Scientist: The site on this Flavobacterium PqqD family protein mixes aromatic side chains with charged groups and exposed backbone. How does a nanobody cover the greasy parts while satisfying the polar ones?

The target sequence is: MKFKITVPAGYQVKNYGNDNLDINVILENKEIFFATLFTTNNIKMLLERDESAFFWAHTMVILKDLKKETIKKFVQEAIDSESLEAIFYKIGNLGQTKGYPSKFEKITDFSNKSE

The starting nanobody, numbered sequentially rather than by an antibody scheme, is: QVQLQESGGGSVQAGGSLTLSCAASGYTDSILSVGWFRQAPGKENEGVAAIRWGGPLTTYADSVKGRFTISRDNAKDTVYLRMNSLKPEDTAIYYCASKEYYNSNSGEYDYWGQGTQVTVSS

The predicted pose of the binder on its target:
């Protein structure tokens, strides 16, 4: 199934090895899914900053880095393994949410360009 | 729908501190994040700080880093903005706003409080 990845308006990853990033995965069937991607270094930094014994986040995924290649590979694996709904939070469909055109073909794919 | 009510505004001398509260009610399970914004007379609305409802993620405007701290108490559905080392240029109406998961990728917030005045005198 074809998919596109979007990120928050104006948001940019500054350190591929130490950051977190909200993504939407938009499927050709118009379904929209949400997750927050973290690197292990970012989780360690947040635990130390807060002096916390635990870390949690809604719909959290851990990647080795936040390069577009890594993100795209992960999302493709989740789709191919039919794991998308187990990993991501479904937030709605195109035409029902704000900030997107209602047609899949008009959505700009964050993952489609080299880093 | 989400309803937001700010409290804790007031007048303080420069160098002082205030803590603002933003109480959320209604369908709060849909909240992705809550932000604080401010609007001074003759100025555009600017973002001050934001916090994730589901996790420890926070962001701050450069002008308030090190002086302001955003936090939340999810048991009370309340977000706080602790403002230290206040300056006259911090004088503004402060608003809280929530962003829902449905709007996760836009730059817009979905629900807004009515605002609370903060006045910092020299």
């Amino acid at each position: 199934m074809k998919f596109k990845i979007t990120v928050p308006a104006g948001y940019q990853v500054k350190n591929y090895g130490n950051d977190n990033l909200d993504i939407n995965v938009i499927l050709e069937n118009k379904e929209i899914f949400f997750a927050t991607l973290f690197t292990t270094n970012n989780i360690k930094m947040l635990l130390e900053r807060d002096e916390s014994a635990f870390f949690w986040a809604h719909t959290m995924v851990i990647l080795k880095d936040l390069k577009k290649e890594t993100i795209k590979k992960f999302v493709q694996e989740a789709i191919d393994s039919e794991s998308l709904e187990a990993i991501f939070y479904k937030i709605g469909n195109l035409g029902q949410t704000k900030g997107y055109p209602s047609k899949f073909e008009k959505i700009t794919d964050f993952s489609n360009k080299s880093e | 729908q989400v309803q937001l009510q700010e409290s804790g505004g007031g007048s303080v001398q420069a160098g002082g501190s205030l803590t603002l509260s933003c109480a959320a009610s209604g369908y709060t399970d849909s909240i992705l994040s809550v932000g604080w914004f401010r609007q001074a007379p003759g100025k555009e609305n600017e973002g001050v700080a934001a916090i994730r409802w589901g996790g420890p993620l926070t962001t701050y405007a450069d002008s308030v880093k090190g002086r302001f701290t955003i936090s939340r108490d999810n048991a009370k559905d309340t977000v706080y903005l602790r403002m230290n080392s206040l300056k006259p240029e911090d004088t503004a109406i402060y608003y809280c706003a929530s962003k829902e998961y449905y709007n996760s990728n836009s730059g817009e917030y979905d629900y807004w409080g009515q605002g609370t005045q903060v006045t910092v005198s020299s």

Colleague: All structures and binding outcomes here are computed, not measured. Initially, the binder's CDR2 pairs Arg52 with target Asp22 and rests Leu57 against target Phe38 and Leu46. CDR1 and CDR3 meet around target Phe34.

Scientist: What does Ser30→Asp/Gly107→Asp do, in CDR1 and CDR3?

Colleague: Predicted affinity increases. Ser30 has no steady partner, whereas Asp30 hydrogen-bonds to target Tyr89. Position 107 only grazes target Ala9 either way. Neither change can be credited alone, and both enter the baseline.

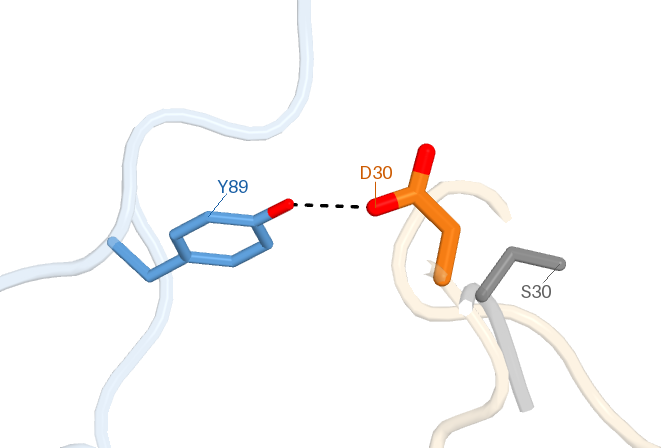
Ser30→Asp beside target Tyr89, with the old side chain gray, the new one orange and target residues blue. Each close-up shows one of several predicted models, with close polar atoms joined by dashes; only those that persist from model to model count as bonds in the text.

Scientist: And Asp30→Tyr/Tyr101→Pro, in the same loops?

Colleague: The pair is predicted to be strongly deleterious, with no reliable pose. In the baseline, binder Tyr101 packs against target Phe34, Tyr89 and Ile91 and hydrogen-bonds to His58. Proline lacks its aromatic ring and hydroxyl, a plausible cause, though Asp30 is lost too.

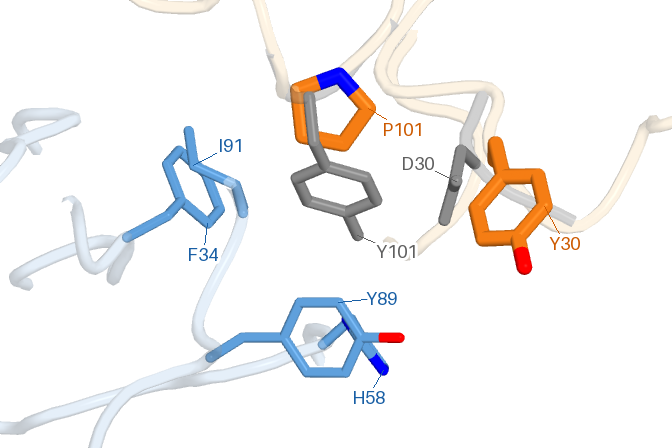
Asp30→Tyr/Tyr101→Pro with target Phe34, His58, Tyr89 and Ile91.

Scientist: What about Leu32→Met in CDR1 with Asn103→Tyr in CDR3?

Colleague: Predicted affinity decreases sharply. Met32 loses leucine's contact with target Phe34. Position 103 leaves target Lys98 for Thr6, Pro101 and Ile107, and binder Tyr101 loses target Ile91. The new contacts apparently cannot repay those losses.

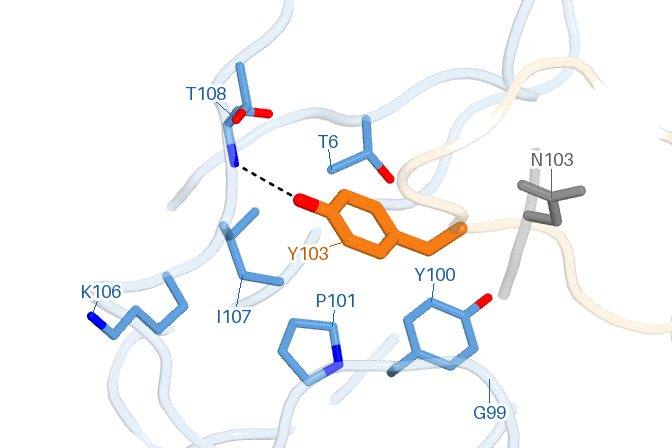
Asn103→Tyr near target Thr6, Pro101, Ile107 and Thr108, with the old binder laid onto the new pose.

Scientist: How does Pro56→Ala fare in CDR2?

Colleague: It is predicted to improve binding, and it is kept. Proline packs against target Phe55 and Trp56. Alanine retains Phe55 and makes a backbone hydrogen bond with Trp56, probably because it has the amide hydrogen proline lacks. Framework Tyr60 also gains contact with target Arg49.

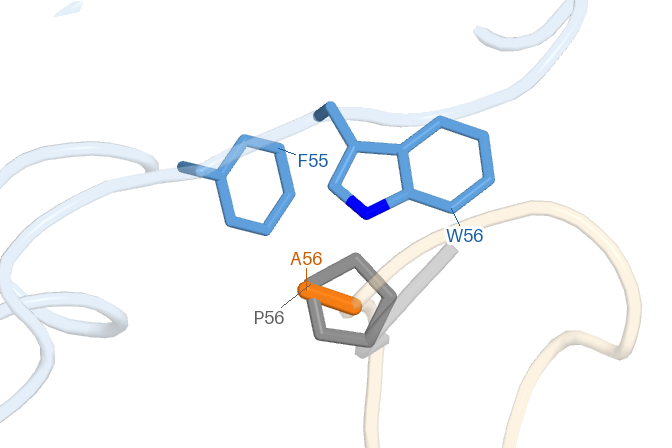
Pro56→Ala beside target Phe55 and Trp56.

Scientist: Suppose CDR3 loses a charge through Asp110→Asn?

Colleague: That is predicted to be neutral, so the baseline stands. The salt bridge to target Lys98 disappears, along with some contacts of binder Asn105. The ion pair may be worth little because water competes for both charges.

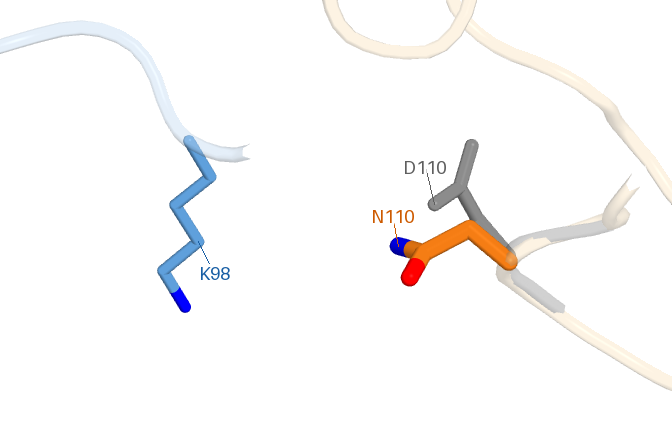
Asp110→Asn near target Lys98.

Scientist: And Thr58→Ser in CDR2?

Colleague: Predicted affinity is essentially unchanged, and threonine stays. Both residues hydrogen-bond to target Arg49 through backbone and side chain. Serine preserves the hydroxyl, so the methyl group seems dispensable.

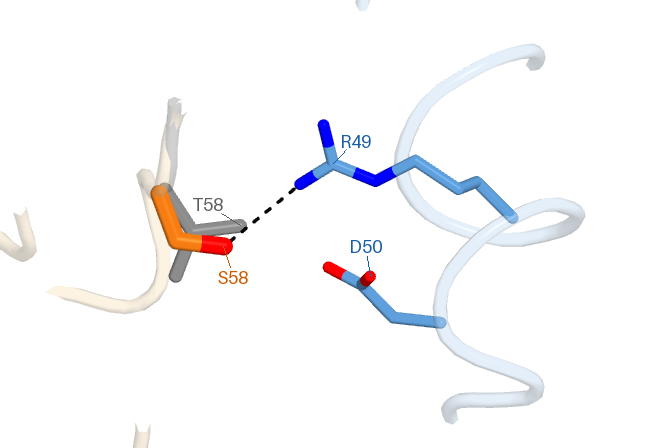
Thr58→Ser with target Arg49 and Asp50.

Scientist: What happens with Gly55→Arg in that loop?

Colleague: It is predicted to impair binding severely. Glycine just brushes target Trp56 and Ala57. Arginine packs against Ala57, but binder Ala56 loses its backbone bond and Tyr60 loses target Arg49. A side chain here probably disturbs the loop's close fit.

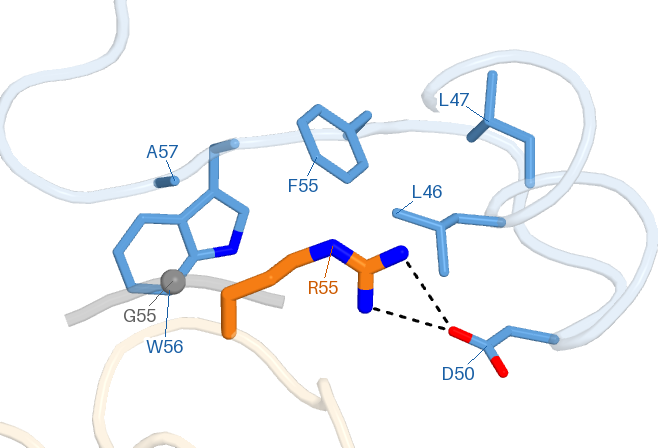
Gly55→Arg among target Leu46, Asp50, Phe55, Trp56 and Ala57.

Scientist: And next door, Gly54→Asp?

Colleague: Predicted affinity decreases steeply, and no dependable pose emerges. Gly54 makes a backbone hydrogen bond with target His58. A short, negatively charged side chain may be hard to accommodate there, but the contacts cannot establish why.

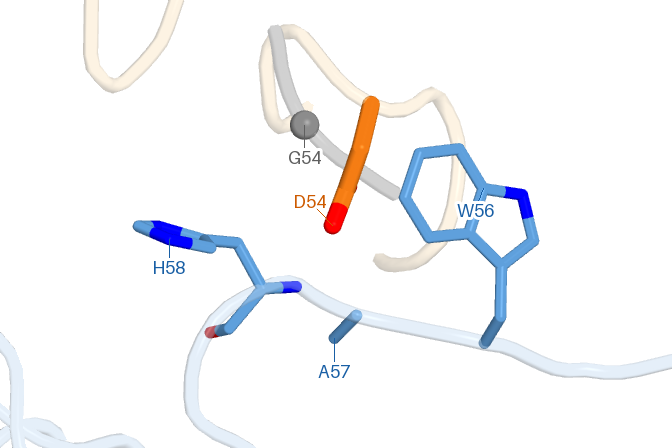
Gly54→Asp near target Trp56, Ala57 and His58, with the variant laid onto the earlier pose.

Scientist: What does Leu57→Val do in CDR2?

Colleague: The change is predicted to be deleterious. Leucine reaches target Asn20, Phe38 and Leu46. Valine keeps Phe38 and picks up Phe55 but loses the other two. One carbon shorter, it probably fills this largely hydrophobic patch less well.

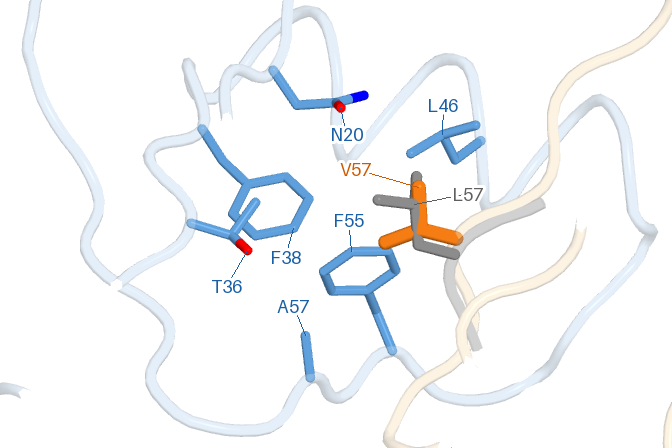
Leu57→Val among target Asn20, Phe38, Leu46 and Phe55.

Scientist: Back in CDR1, what about Asp30→Phe?

Colleague: This step is predicted to be neutral, and aspartate remains. In the current baseline, Asp30 only skims target Tyr89, as does phenylalanine. The earlier hydrogen bond therefore looks inessential, and tolerance of a ring here casts more suspicion on Tyr101→Pro in that earlier pair.

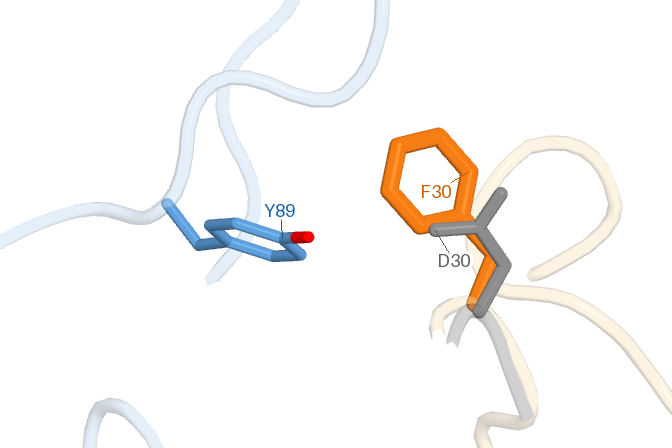
Asp30→Phe beside target Tyr89.

Scientist: How about Tyr101→Asn in CDR3?

Colleague: It is predicted to be highly deleterious. Asparagine holds none of tyrosine's contacts. The pose shifts, binder Tyr102 takes over target Phe34 and His58, and binder Leu32 and Ser104 lose Phe34. This isolates position 101 and suggests that its ring anchors the interface.

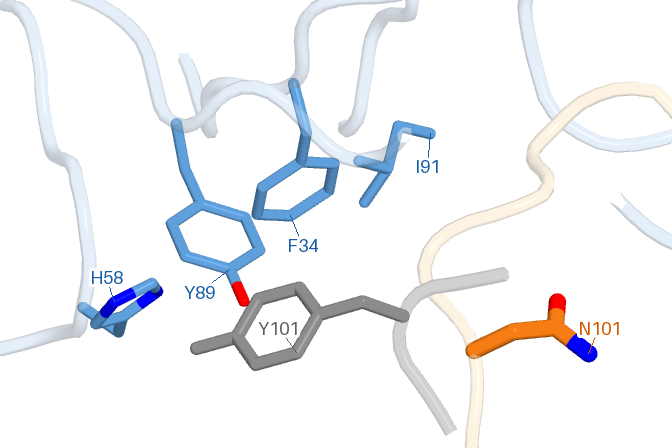
Tyr101→Asn with target Phe34, His58, Tyr89 and Ile91.

Scientist: What about Gly54→Lys in CDR2?

Colleague: Predicted affinity increases, making this the new baseline. Lysine preserves glycine's backbone bond with target His58 and adds packing against Trp56 and His58. Its long, flexible chain can presumably lie along the rings while keeping its charge in water, which aspartate is too short to do.

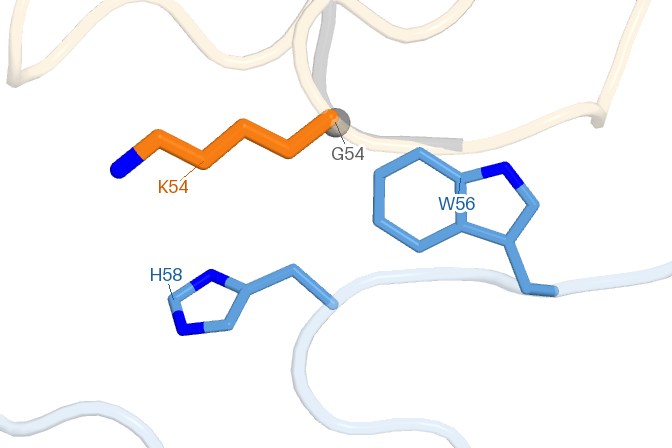
Gly54→Lys beside target Trp56 and His58.

Scientist: And Gly55→Val/Thr58→Ser, both in that loop?

Colleague: Together they are predicted to impair binding greatly. Valine presses on target Ala57, which glycine hardly touches, and binder Lys54, Tyr60 and Tyr101 each lose a contact. Ser58 keeps target Arg49 but drops the bond threonine now makes to Asp50. Since serine alone is tolerated on an earlier baseline, valine is the likelier cause.

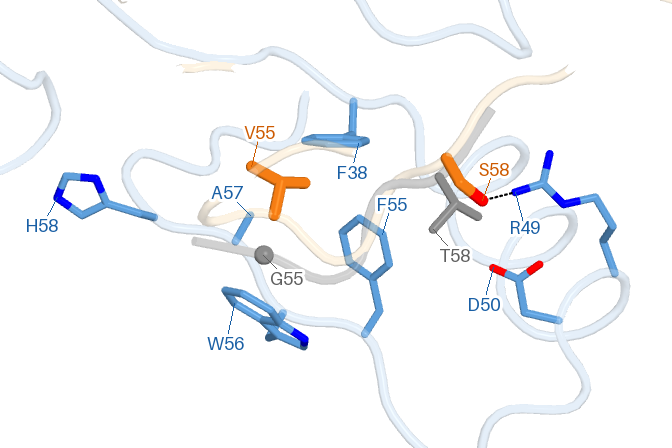
Gly55→Val/Thr58→Ser near target Arg49, Asp50, Trp56 and Ala57.

Scientist: What comes of Leu57→Pro/Thr59→Ile, also in CDR2?

Colleague: Predicted affinity decreases. Proline retains target Asn20 and Phe38 but loses Leu46, while position 59 has no stable contact before or after. The changes are not separated, although the lost reach to Leu46 echoes Leu57→Val.

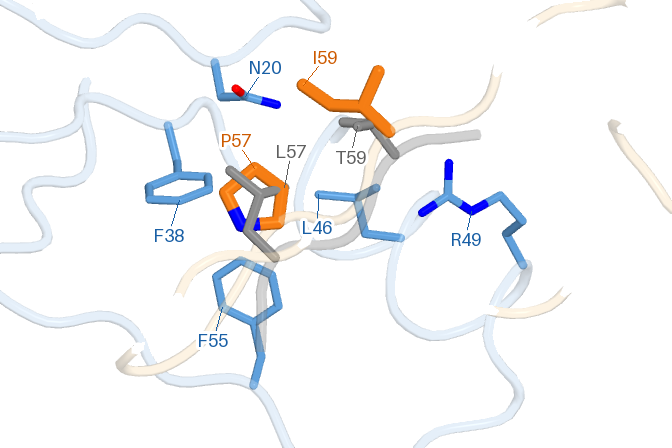
Leu57→Pro/Thr59→Ile near target Asn20, Phe38 and Leu46.

Scientist: And a longer CDR2 side chain, Ala56→Met?

Colleague: It is predicted to be neutral, so alanine stays. Methionine keeps the backbone bond and extends packing from target Phe55 to Phe54 and Trp56, while binder Thr58 loses target Asp50. The backbone seems to matter more here than added bulk.

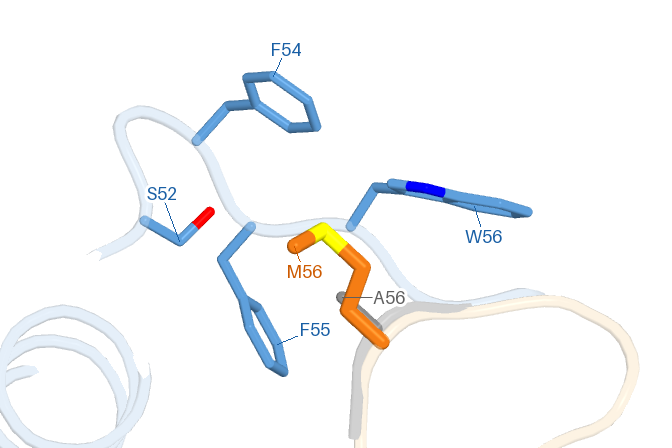
Ala56→Met among target Ser52, Phe54, Phe55 and Trp56.

Scientist: What does Leu32→Ile/Lys54→Leu do, across CDR1 and CDR2?

Colleague: The combination is predicted to be strongly deleterious, and the pose differs. Position 32 moves from target Phe34 to Pro8 and Asp22. Position 54 trades packing on target Trp56 and His58 for Phe34, though its backbone still bonds to His58. Either change could be responsible.

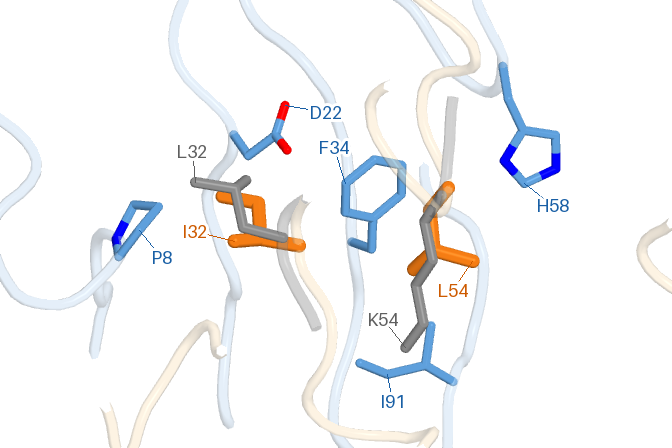
Leu32→Ile/Lys54→Leu with target Pro8, Asp22, Phe34 and His58, with the old binder laid onto the new pose.

Scientist: Which design comes out best overall?

Colleague: The one carrying Ser30→Asp/Gly54→Lys/Pro56→Ala/Gly107→Asp. Its predicted affinity is far higher than at the start, and its interface is modelled confidently.

Its sequence is: QVQLQESGGGSVQAGGSLTLSCAASGYTDDILSVGWFRQAPGKENEGVAAIRWKGALTTYADSVKGRFTISRDNAKDTVYLRMNSLKPEDTAIYYCASKEYYNSNSDEYDYWGQGTQVTVSS

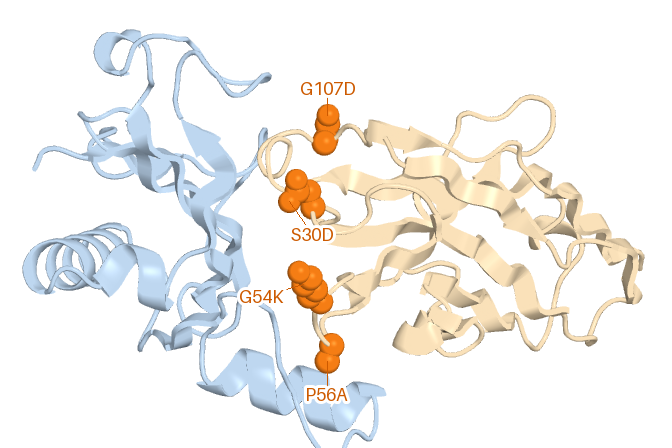
The whole final complex, with the target pale blue, the binder pale orange and side chains differing from the start as orange spheres.

Scientist: So what does this target want from a binder?

Colleague: The predictions favor tyrosine at binder position 101, against target Phe34, Tyr89 and Ile91, and leucine at 57, reaching target Phe38 and Leu46. They favor a CDR2 backbone that bonds with target Trp56 and His58, using lysine at 54, glycine at 55 and a residue with an amide hydrogen at 56. Binder position 58 accepts either threonine or serine beside target Arg49.

Binder Leu32 looks worth keeping, though it is only changed in pairs. The polar contacts of binder Arg52, Ser104 and Asn105 persist, but those positions are untested, while 30 and 110 appear tolerant. The predictions argue against aspartate at 54, bulk at 55, shorter side chains at 57 and losing the ring at 101.